Client: The target is holo-[acyl-carrier-protein] synthase from Pseudomonadota: MILGIGSDTIDIRRVQEVIERHGARFIDRIFTEAEQAKAERRAKAPRAWVATYAKRFAAKEACAKALGTGIRQGVWWRDMGVVNLPGGRPTMQLTGGALVRLESLLPPGHEARIDLTITDDWPTAQAFVIISALPRG

The starting minibinder is: EKDEEEDDDDELDELEKYILGRSKHKDPKDWEKMFKRLQAFLKRISLTDEDREEVIKLLKEQFKQDQ

Computed backbone of the complex, before any changes:
Amino acid sequence: MILGIGSDTIDIRRVQEVIERHGARFIDRIFTEAEQAKAERRAKAPRAWVATYAKRFAAKEACAKALGTGIRQGVWWRDMGVVNLPGGRPTMQLTGGALVRLESLLPPGHEARIDLTITDDWPTAQAFVIISALPRG
Amino acid sequence: EKDEEEDDDDELDELEKYILGRSKHKDPKDWEKMFKRLQAFLKRISLTDEDREEVIKLLKEQFKQDQ
């Protein structure tokens, strides 16, 4: 059963401009340590570096749409962290207010599944998020 | 530095809006490209046919609202 869906498309060049002007302060506000570590492994490839951040920015916005709140009401950027499953498949790990919101959407006897896809095709980054409720057991 | 953080938070909020405010496309071909990516995504995940149709419907509606 579908609890929520979201998509977002952004211009990577705008993310690049913001990071170039505001650096670590912007990065630390938006991205988790794990996301920063992922992006910084690409530091020698400037387009891949910024695309890695941009895809995660789009993913968080898409996730906030899927939660039904946007980035407000206790749902903050760093509460929605992109992580990779074994085999490299991305998903979203929710903490803090984002996790509280997700739990409020779950029917009794259910657990959540978050499906995420992120892509870039310069200068565009795009994400889709689907949040499903699955019966336990 | 709470006061400085509050001033910086306002600036950072504007930067977030700057990134988001130019992400939307009004061309019908943008939906077609987005739809192909969505279909590829839906093939990789386990959904019932009913849930898959619901996802497509909801995202189409969201795309129209984002125009």

Consultant: All structures and binding changes here are a computational model's predictions, not measurements.

Client: What about K2E with E16S? Binder K2 makes no lasting contact, while E16 pairs with target R29, lies against I30 and hydrogen-bonds to W77.

Consultant: This mutant is computed to be favorable and becomes the current lead. E2 stays free, S16 only grazes target I30, F57 and W77, and binder L12 now reaches I30. A small side chain may suit this largely nonpolar patch, though neither mutation is tested alone.

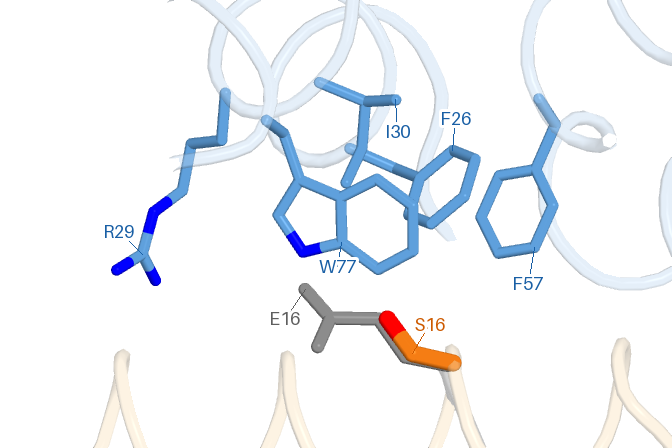
E16S near target R29, I30 and W77, with the old side chain gray, the new one orange and the target blue. The close-ups each come from a single predicted structure, whose polar contacts are dashed; the description keeps to bonds found in a majority of the models.

Client: Keeping those, what about L12S, L15A and E54L? L12 covers target F26, R29 and I30, L15 meets V18, H22 and F26, and E54 touches I2.

Consultant: The computed effect is neutral, so the lead stays. S12 keeps only R29, A15 keeps V18 and F26, and L54 leaves I2. A new salt bridge from binder D13 to target R29 may compensate.

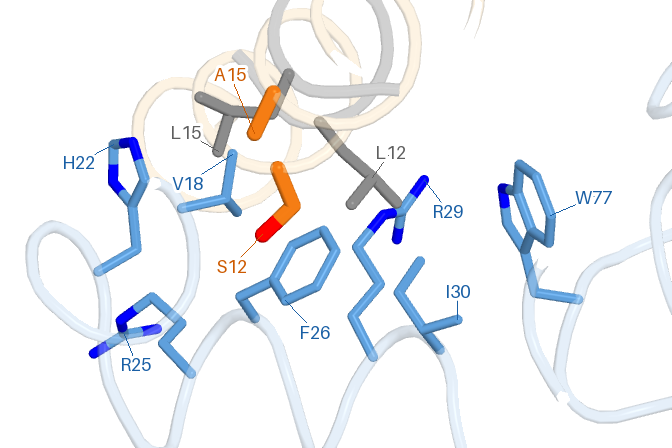
L12S and L15A beside target V18, H22, F26 and R29.

Client: And L12S with I45R? Besides L12's patch, that alters a binder loop residue resting against target D115.

Consultant: That pair is computed to be strongly unfavorable. S12 again keeps only R29. R45 forms a salt bridge with D115 but approaches target R89 and R113, and binder S46 loses its backbone hydrogen bond to R113. Since L12S was tolerated earlier, I suspect charge repulsion.

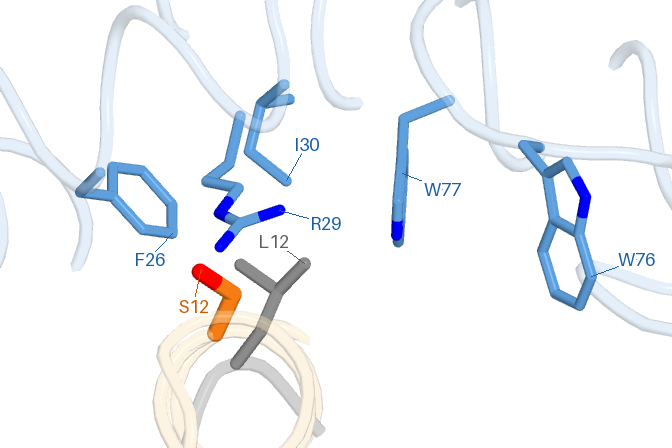
L12S near target F26, R29 and I30.

Client: How about D9N, E11V and L47E? D9 pairs with target R29, E11 hydrogen-bonds to H22, and loop residue L47 skims I2, R113, I130 and S132.

Consultant: Together they are computed to be highly unfavorable, with no reliable binding arrangement to inspect. Losing two polar links while putting charge near isoleucines could be responsible.

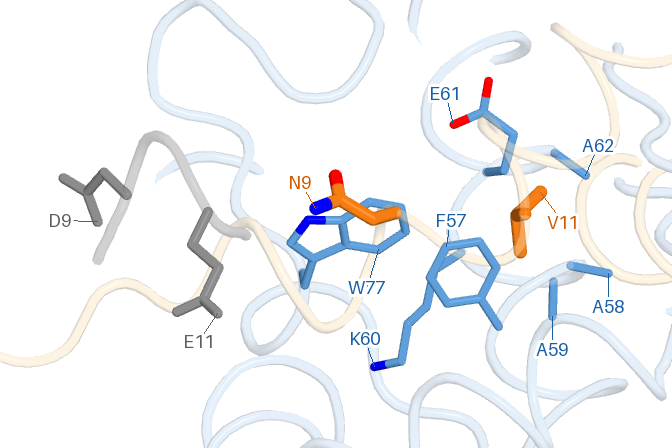
D9N and E11V, overlaid on the earlier pose, with target F57, E61 and W77.

Client: What of I45K and S46A, where the loop touches target D115 and hydrogen-bonds to R113?

Consultant: The computed change is very unfavorable. K45 pairs with D115 but sits near target R89, and A46 lacks the backbone bond. As with arginine, positive charge at 45 seems poorly suited to these basic surroundings.

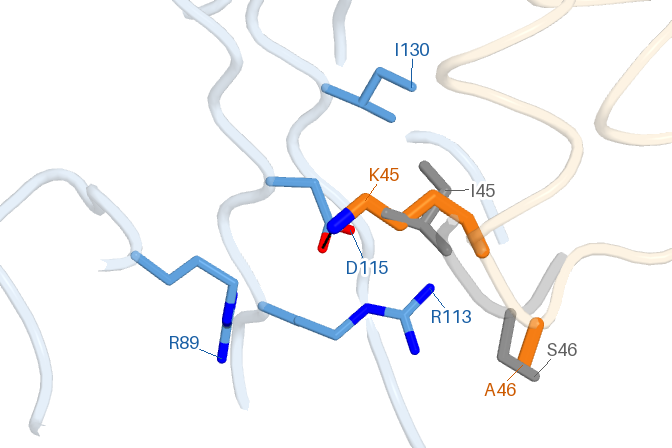
I45K and S46A by target R89, R113 and D115.

Client: Suppose L12S joins L38M and L47F? L12 covers target F26, R29 and I30, L38 meets F128, and L47 has only glancing contacts.

Consultant: This is computed to be unfavorable. S12 hardly reaches R29, M38 keeps F128, and F47 settles against I2 and I130. Binder L59 loses target G6 and F128, so the bulkier loop may shift the third helix.

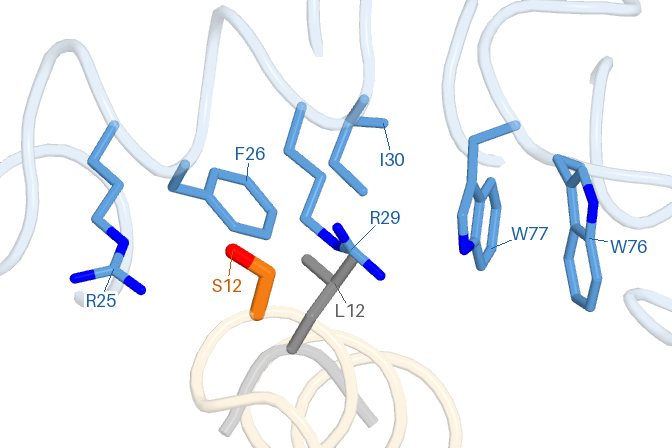
L12S alongside target F26, R29 and I30.

Client: And E11L with V55R? E11 bonds to target H22, and V55, in the third helix, nestles among I2, I5 and I130.

Consultant: They are computed to be strongly unfavorable. L11 touches H22 without the hydrogen bond, and R55 keeps all three isoleucines, probably a poor home for a charge. Binder S46 also loses its bond to target R113.

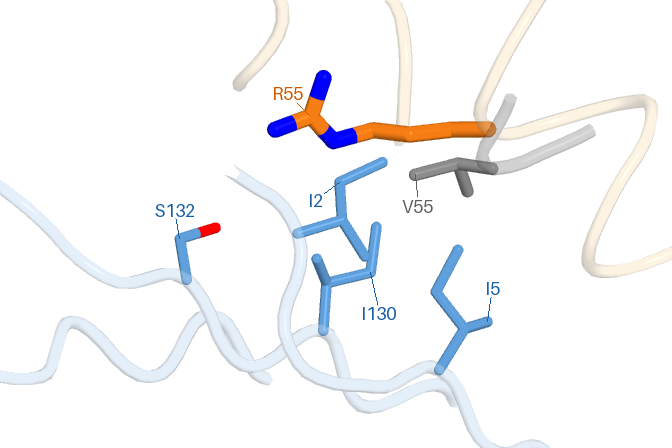
V55R among target I2, I5 and I130.

Client: What about D8L and D51Y? D8 forms a salt bridge with target R25 and a backbone bond to R29, while D51 touches I2.

Consultant: Here the computed result is highly unfavorable. L8 merely lies against R25, and Y51 meets M1 and I2. The added nonpolar contact apparently cannot repay the lost polar links, again including S46's.

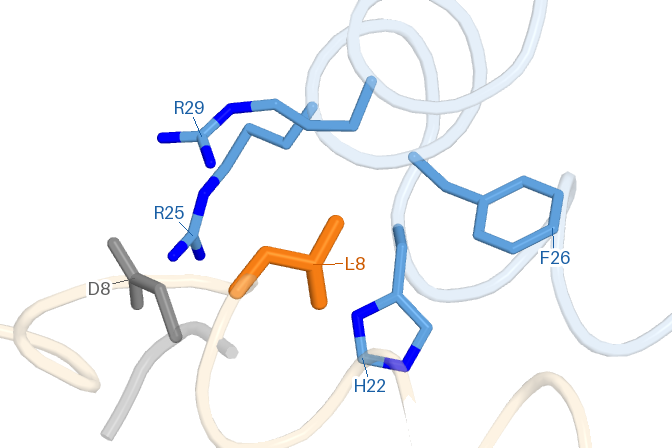
D8L near target R25 and R29.

Client: How do M34D, D51T and Q62L fare? M34 rests on target Q126 and F128, D51 on I2, and Q62 touches K65 and hydrogen-bonds to the backbone of I5 and S7.

Consultant: The trio is computed to be very unfavorable, and no dependable complex emerges. Leucine cannot make glutamine's side-chain hydrogen bonds, and aspartate is a poor partner for F128, so either could contribute.

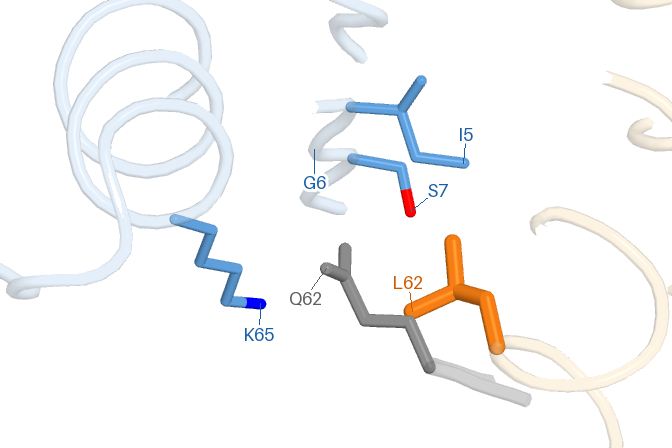
Q62L beside target I5, S7 and K65.

Client: And L15F with L59H? L15 meets target V18, H22 and F26, and L59 spans I5, G6, S7 and F128.

Consultant: The pair is computed to be about neutral. F15 keeps all three partners, and H59 keeps I5 and F128, suggesting room for a ring at both sites.

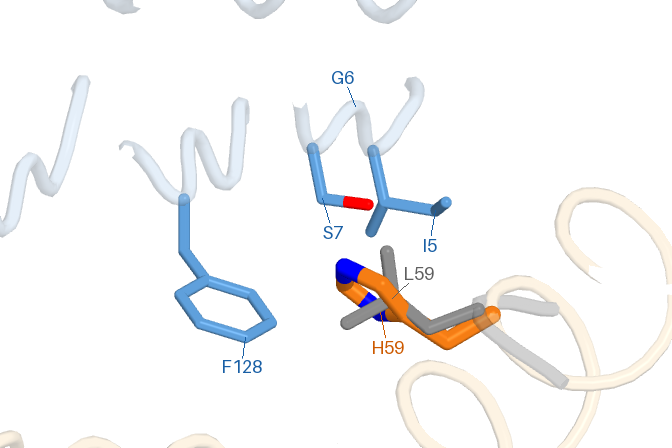
L59H with target I5, G6, S7 and F128.

Client: What if L15, on that same patch, takes L15E, while L47, skimming target I2 and I130, takes L47W?

Consultant: That is computed to be strongly unfavorable, leaving no trustworthy pose. Charge beside target V18 and F26, or bulk in the loop, might explain it.

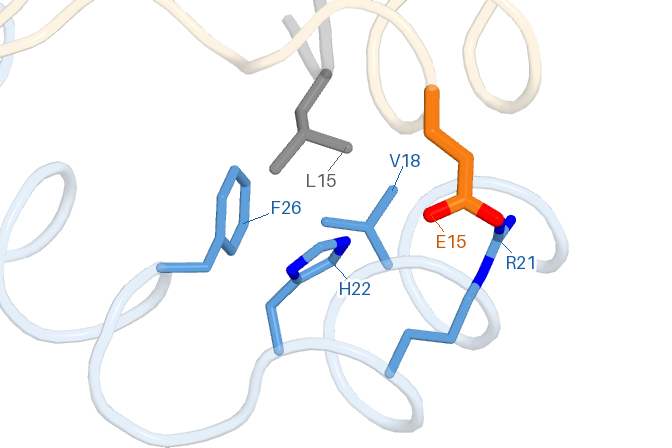
L15E, overlaid on the earlier pose, near target V18, H22 and F26.

Client: How about L12H with L47F, changing the leucines by target F26, R29 and I30 and by I2 and I130?

Consultant: A large unfavorable change is computed. H12 loses I30, and F47 presses against I2 and I130 while binder S46 loses its R113 bond. Both L47F mutants fall behind, hinting that the ring disturbs the loop.

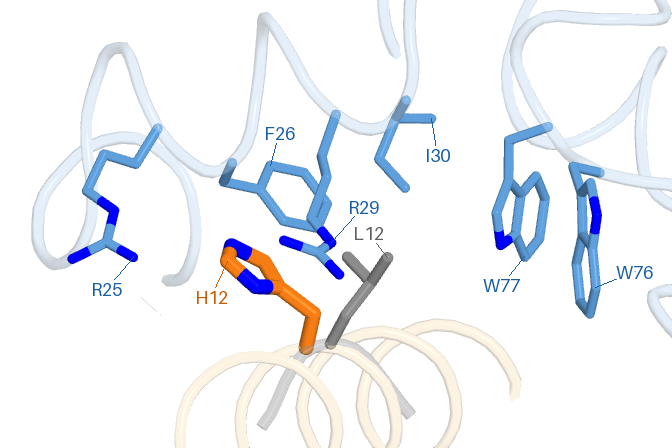
L12H next to target F26, R29 and I30.

Client: What about D9E, L20A and F41Y? D9 pairs with target R29, L20 meets F57 and E61, and F41, in the second helix, covers D115, L116, T117, F128 and I130.

Consultant: The computed outcome is essentially unchanged. E9 and A20 only brush R29 and E61 respectively, and Y41 keeps just T117. The contacts don't explain this tolerance.

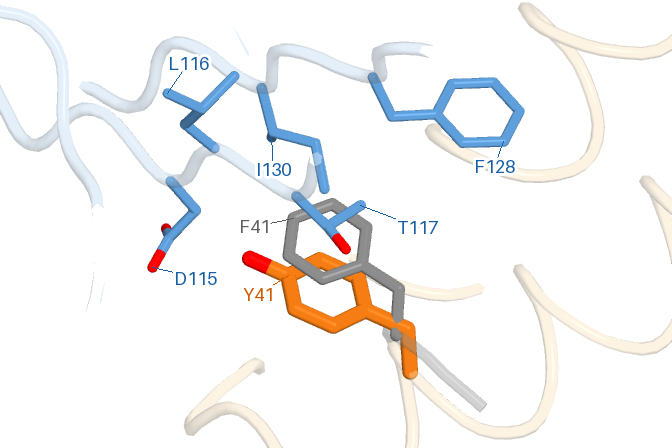
F41Y against target D115, T117, F128 and I130.

Client: And G21E with M34L? Loop residue G21 grazes target R14, and M34 lies on Q126 and F128.

Consultant: This mutant is computed to be highly unfavorable. E21 finds no steady partner, L34 keeps only F128, and binder L12, L15 and Y18 each lose a contact. Glycine may allow a turn that seats the first helix.

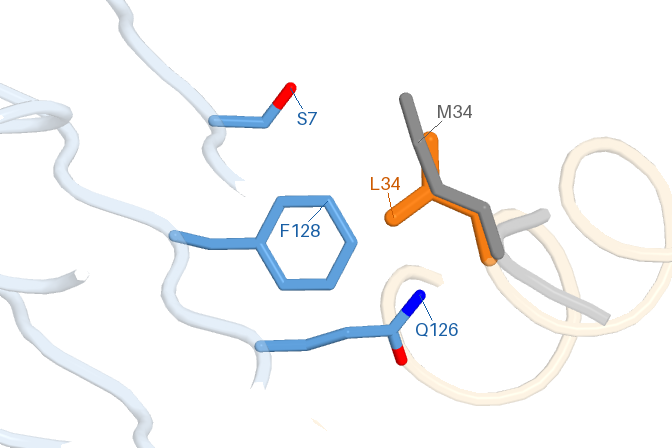
M34L near target Q126 and F128.

Client: What of L15H and K33R? L15 covers target V18, H22 and F26, and K33 forms a salt bridge with D121.

Consultant: They are computed to be unfavorable. H15 only skims target R21 and H22, and R33 has no lasting contact. Leaving V18 and F26 may matter, since the tolerated alanine and phenylalanine kept both.

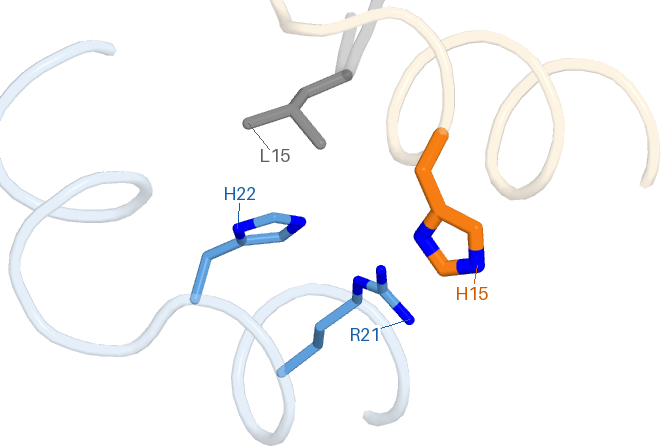
L15H by target R21 and H22, with the old binder overlaid on the new pose.

Client: And L15Q, L58R and L59S? L15 has those same partners, L58 touches target I5, and L59 spans I5 through S7 and F128.

Consultant: These are computed to be roughly neutral. Q15 keeps its partners and hydrogen-bonds to H22, R58 still touches I5, and S59 hardly does. The new bond may offset the lost packing.

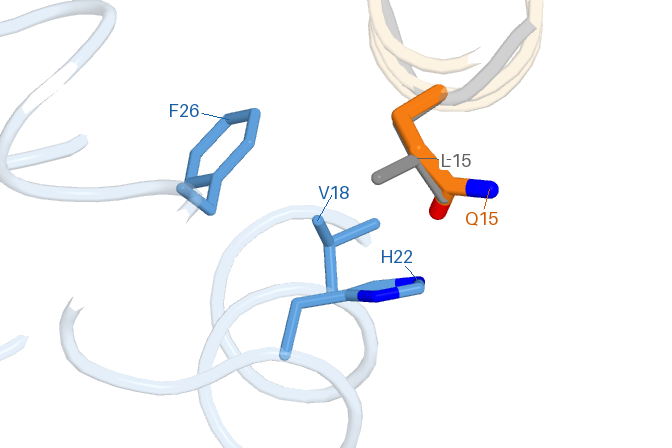
L15Q with target V18, H22 and F26.

Client: How about K33Y, R44T and L59M? K33 pairs with target D121, R44 hydrogen-bonds to T117, and L59 lies along I5, G6, S7 and F128.

Consultant: The combination is computed to be favorable and becomes the current lead. Y33 just brushes D121, T44 grazes R89, and M59 keeps I5, G6 and F128. Binder R37 gains contact with F128, and Q62 with I5. Closer packing, or less positive charge near target R89, may help, but no mutation can be credited alone.

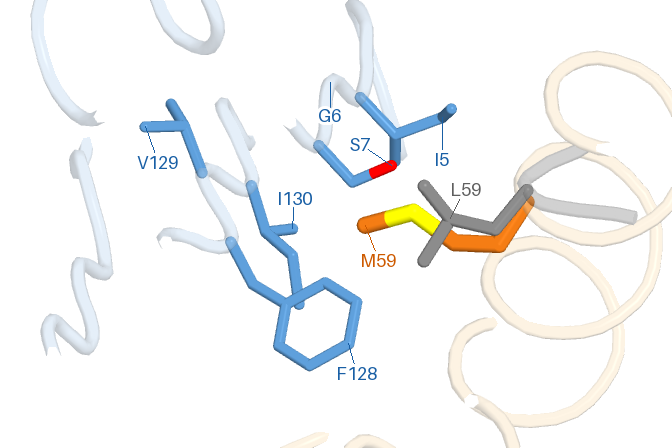
L59M against target I5, G6 and F128.

Client: From there, what about D3P and L42A? D3 has no steady contact, and L42 lightly touches target I130.

Consultant: The pair is computed to be unfavorable. Neither new residue holds the target, and contacts elsewhere actually grow, so they don't explain it. Alanine may weaken the binder's own core.

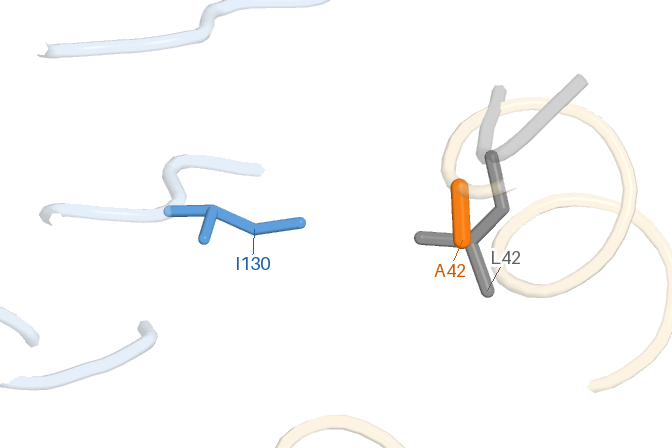
L42A near target I130.

Client: Which design comes out best, and what does this target want?

Consultant: The best predicted design carries K2E, E16S, K33Y, R44T and L59M: EEDEEEDDDDELDELSKYILGRSKHKDPKDWEYMFKRLQAFLKTISLTDEDREEVIKLMKEQFKQDQ

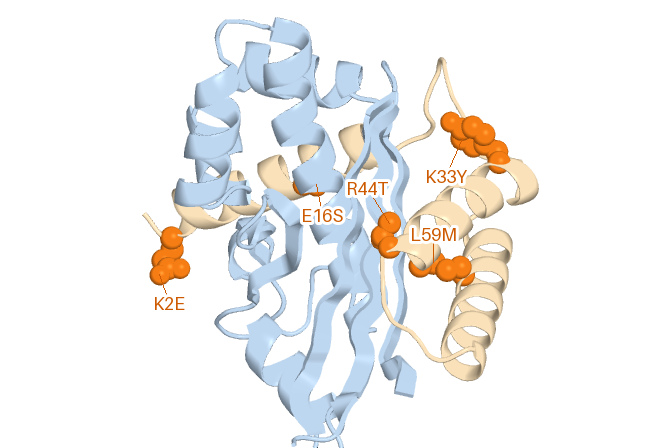
The final complex, target pale blue and binder pale orange, with changed side chains as orange spheres.

The predictions favor nonpolar coverage of two surfaces. Binder L12, L15, Y18, I19 and L20 cover the target's helices around V18, F26 and F57. Binder M34, L38, F41, V55 and M59 cover its strands around I5, F128 and I130. Positions 15 and 59 accept some variety, and serine suits 16.

They also favor acidic residues at binder 8, 9 and 11 facing target R25 and R29, Q62 bonding to the target's backbone, and a loop that keeps S46's bond to R113. Avoid positive charge at binder 45 or 55, charge or large rings at 47, and replacing G21, M34 or D51, bearing in mind that each warning comes from combined mutations.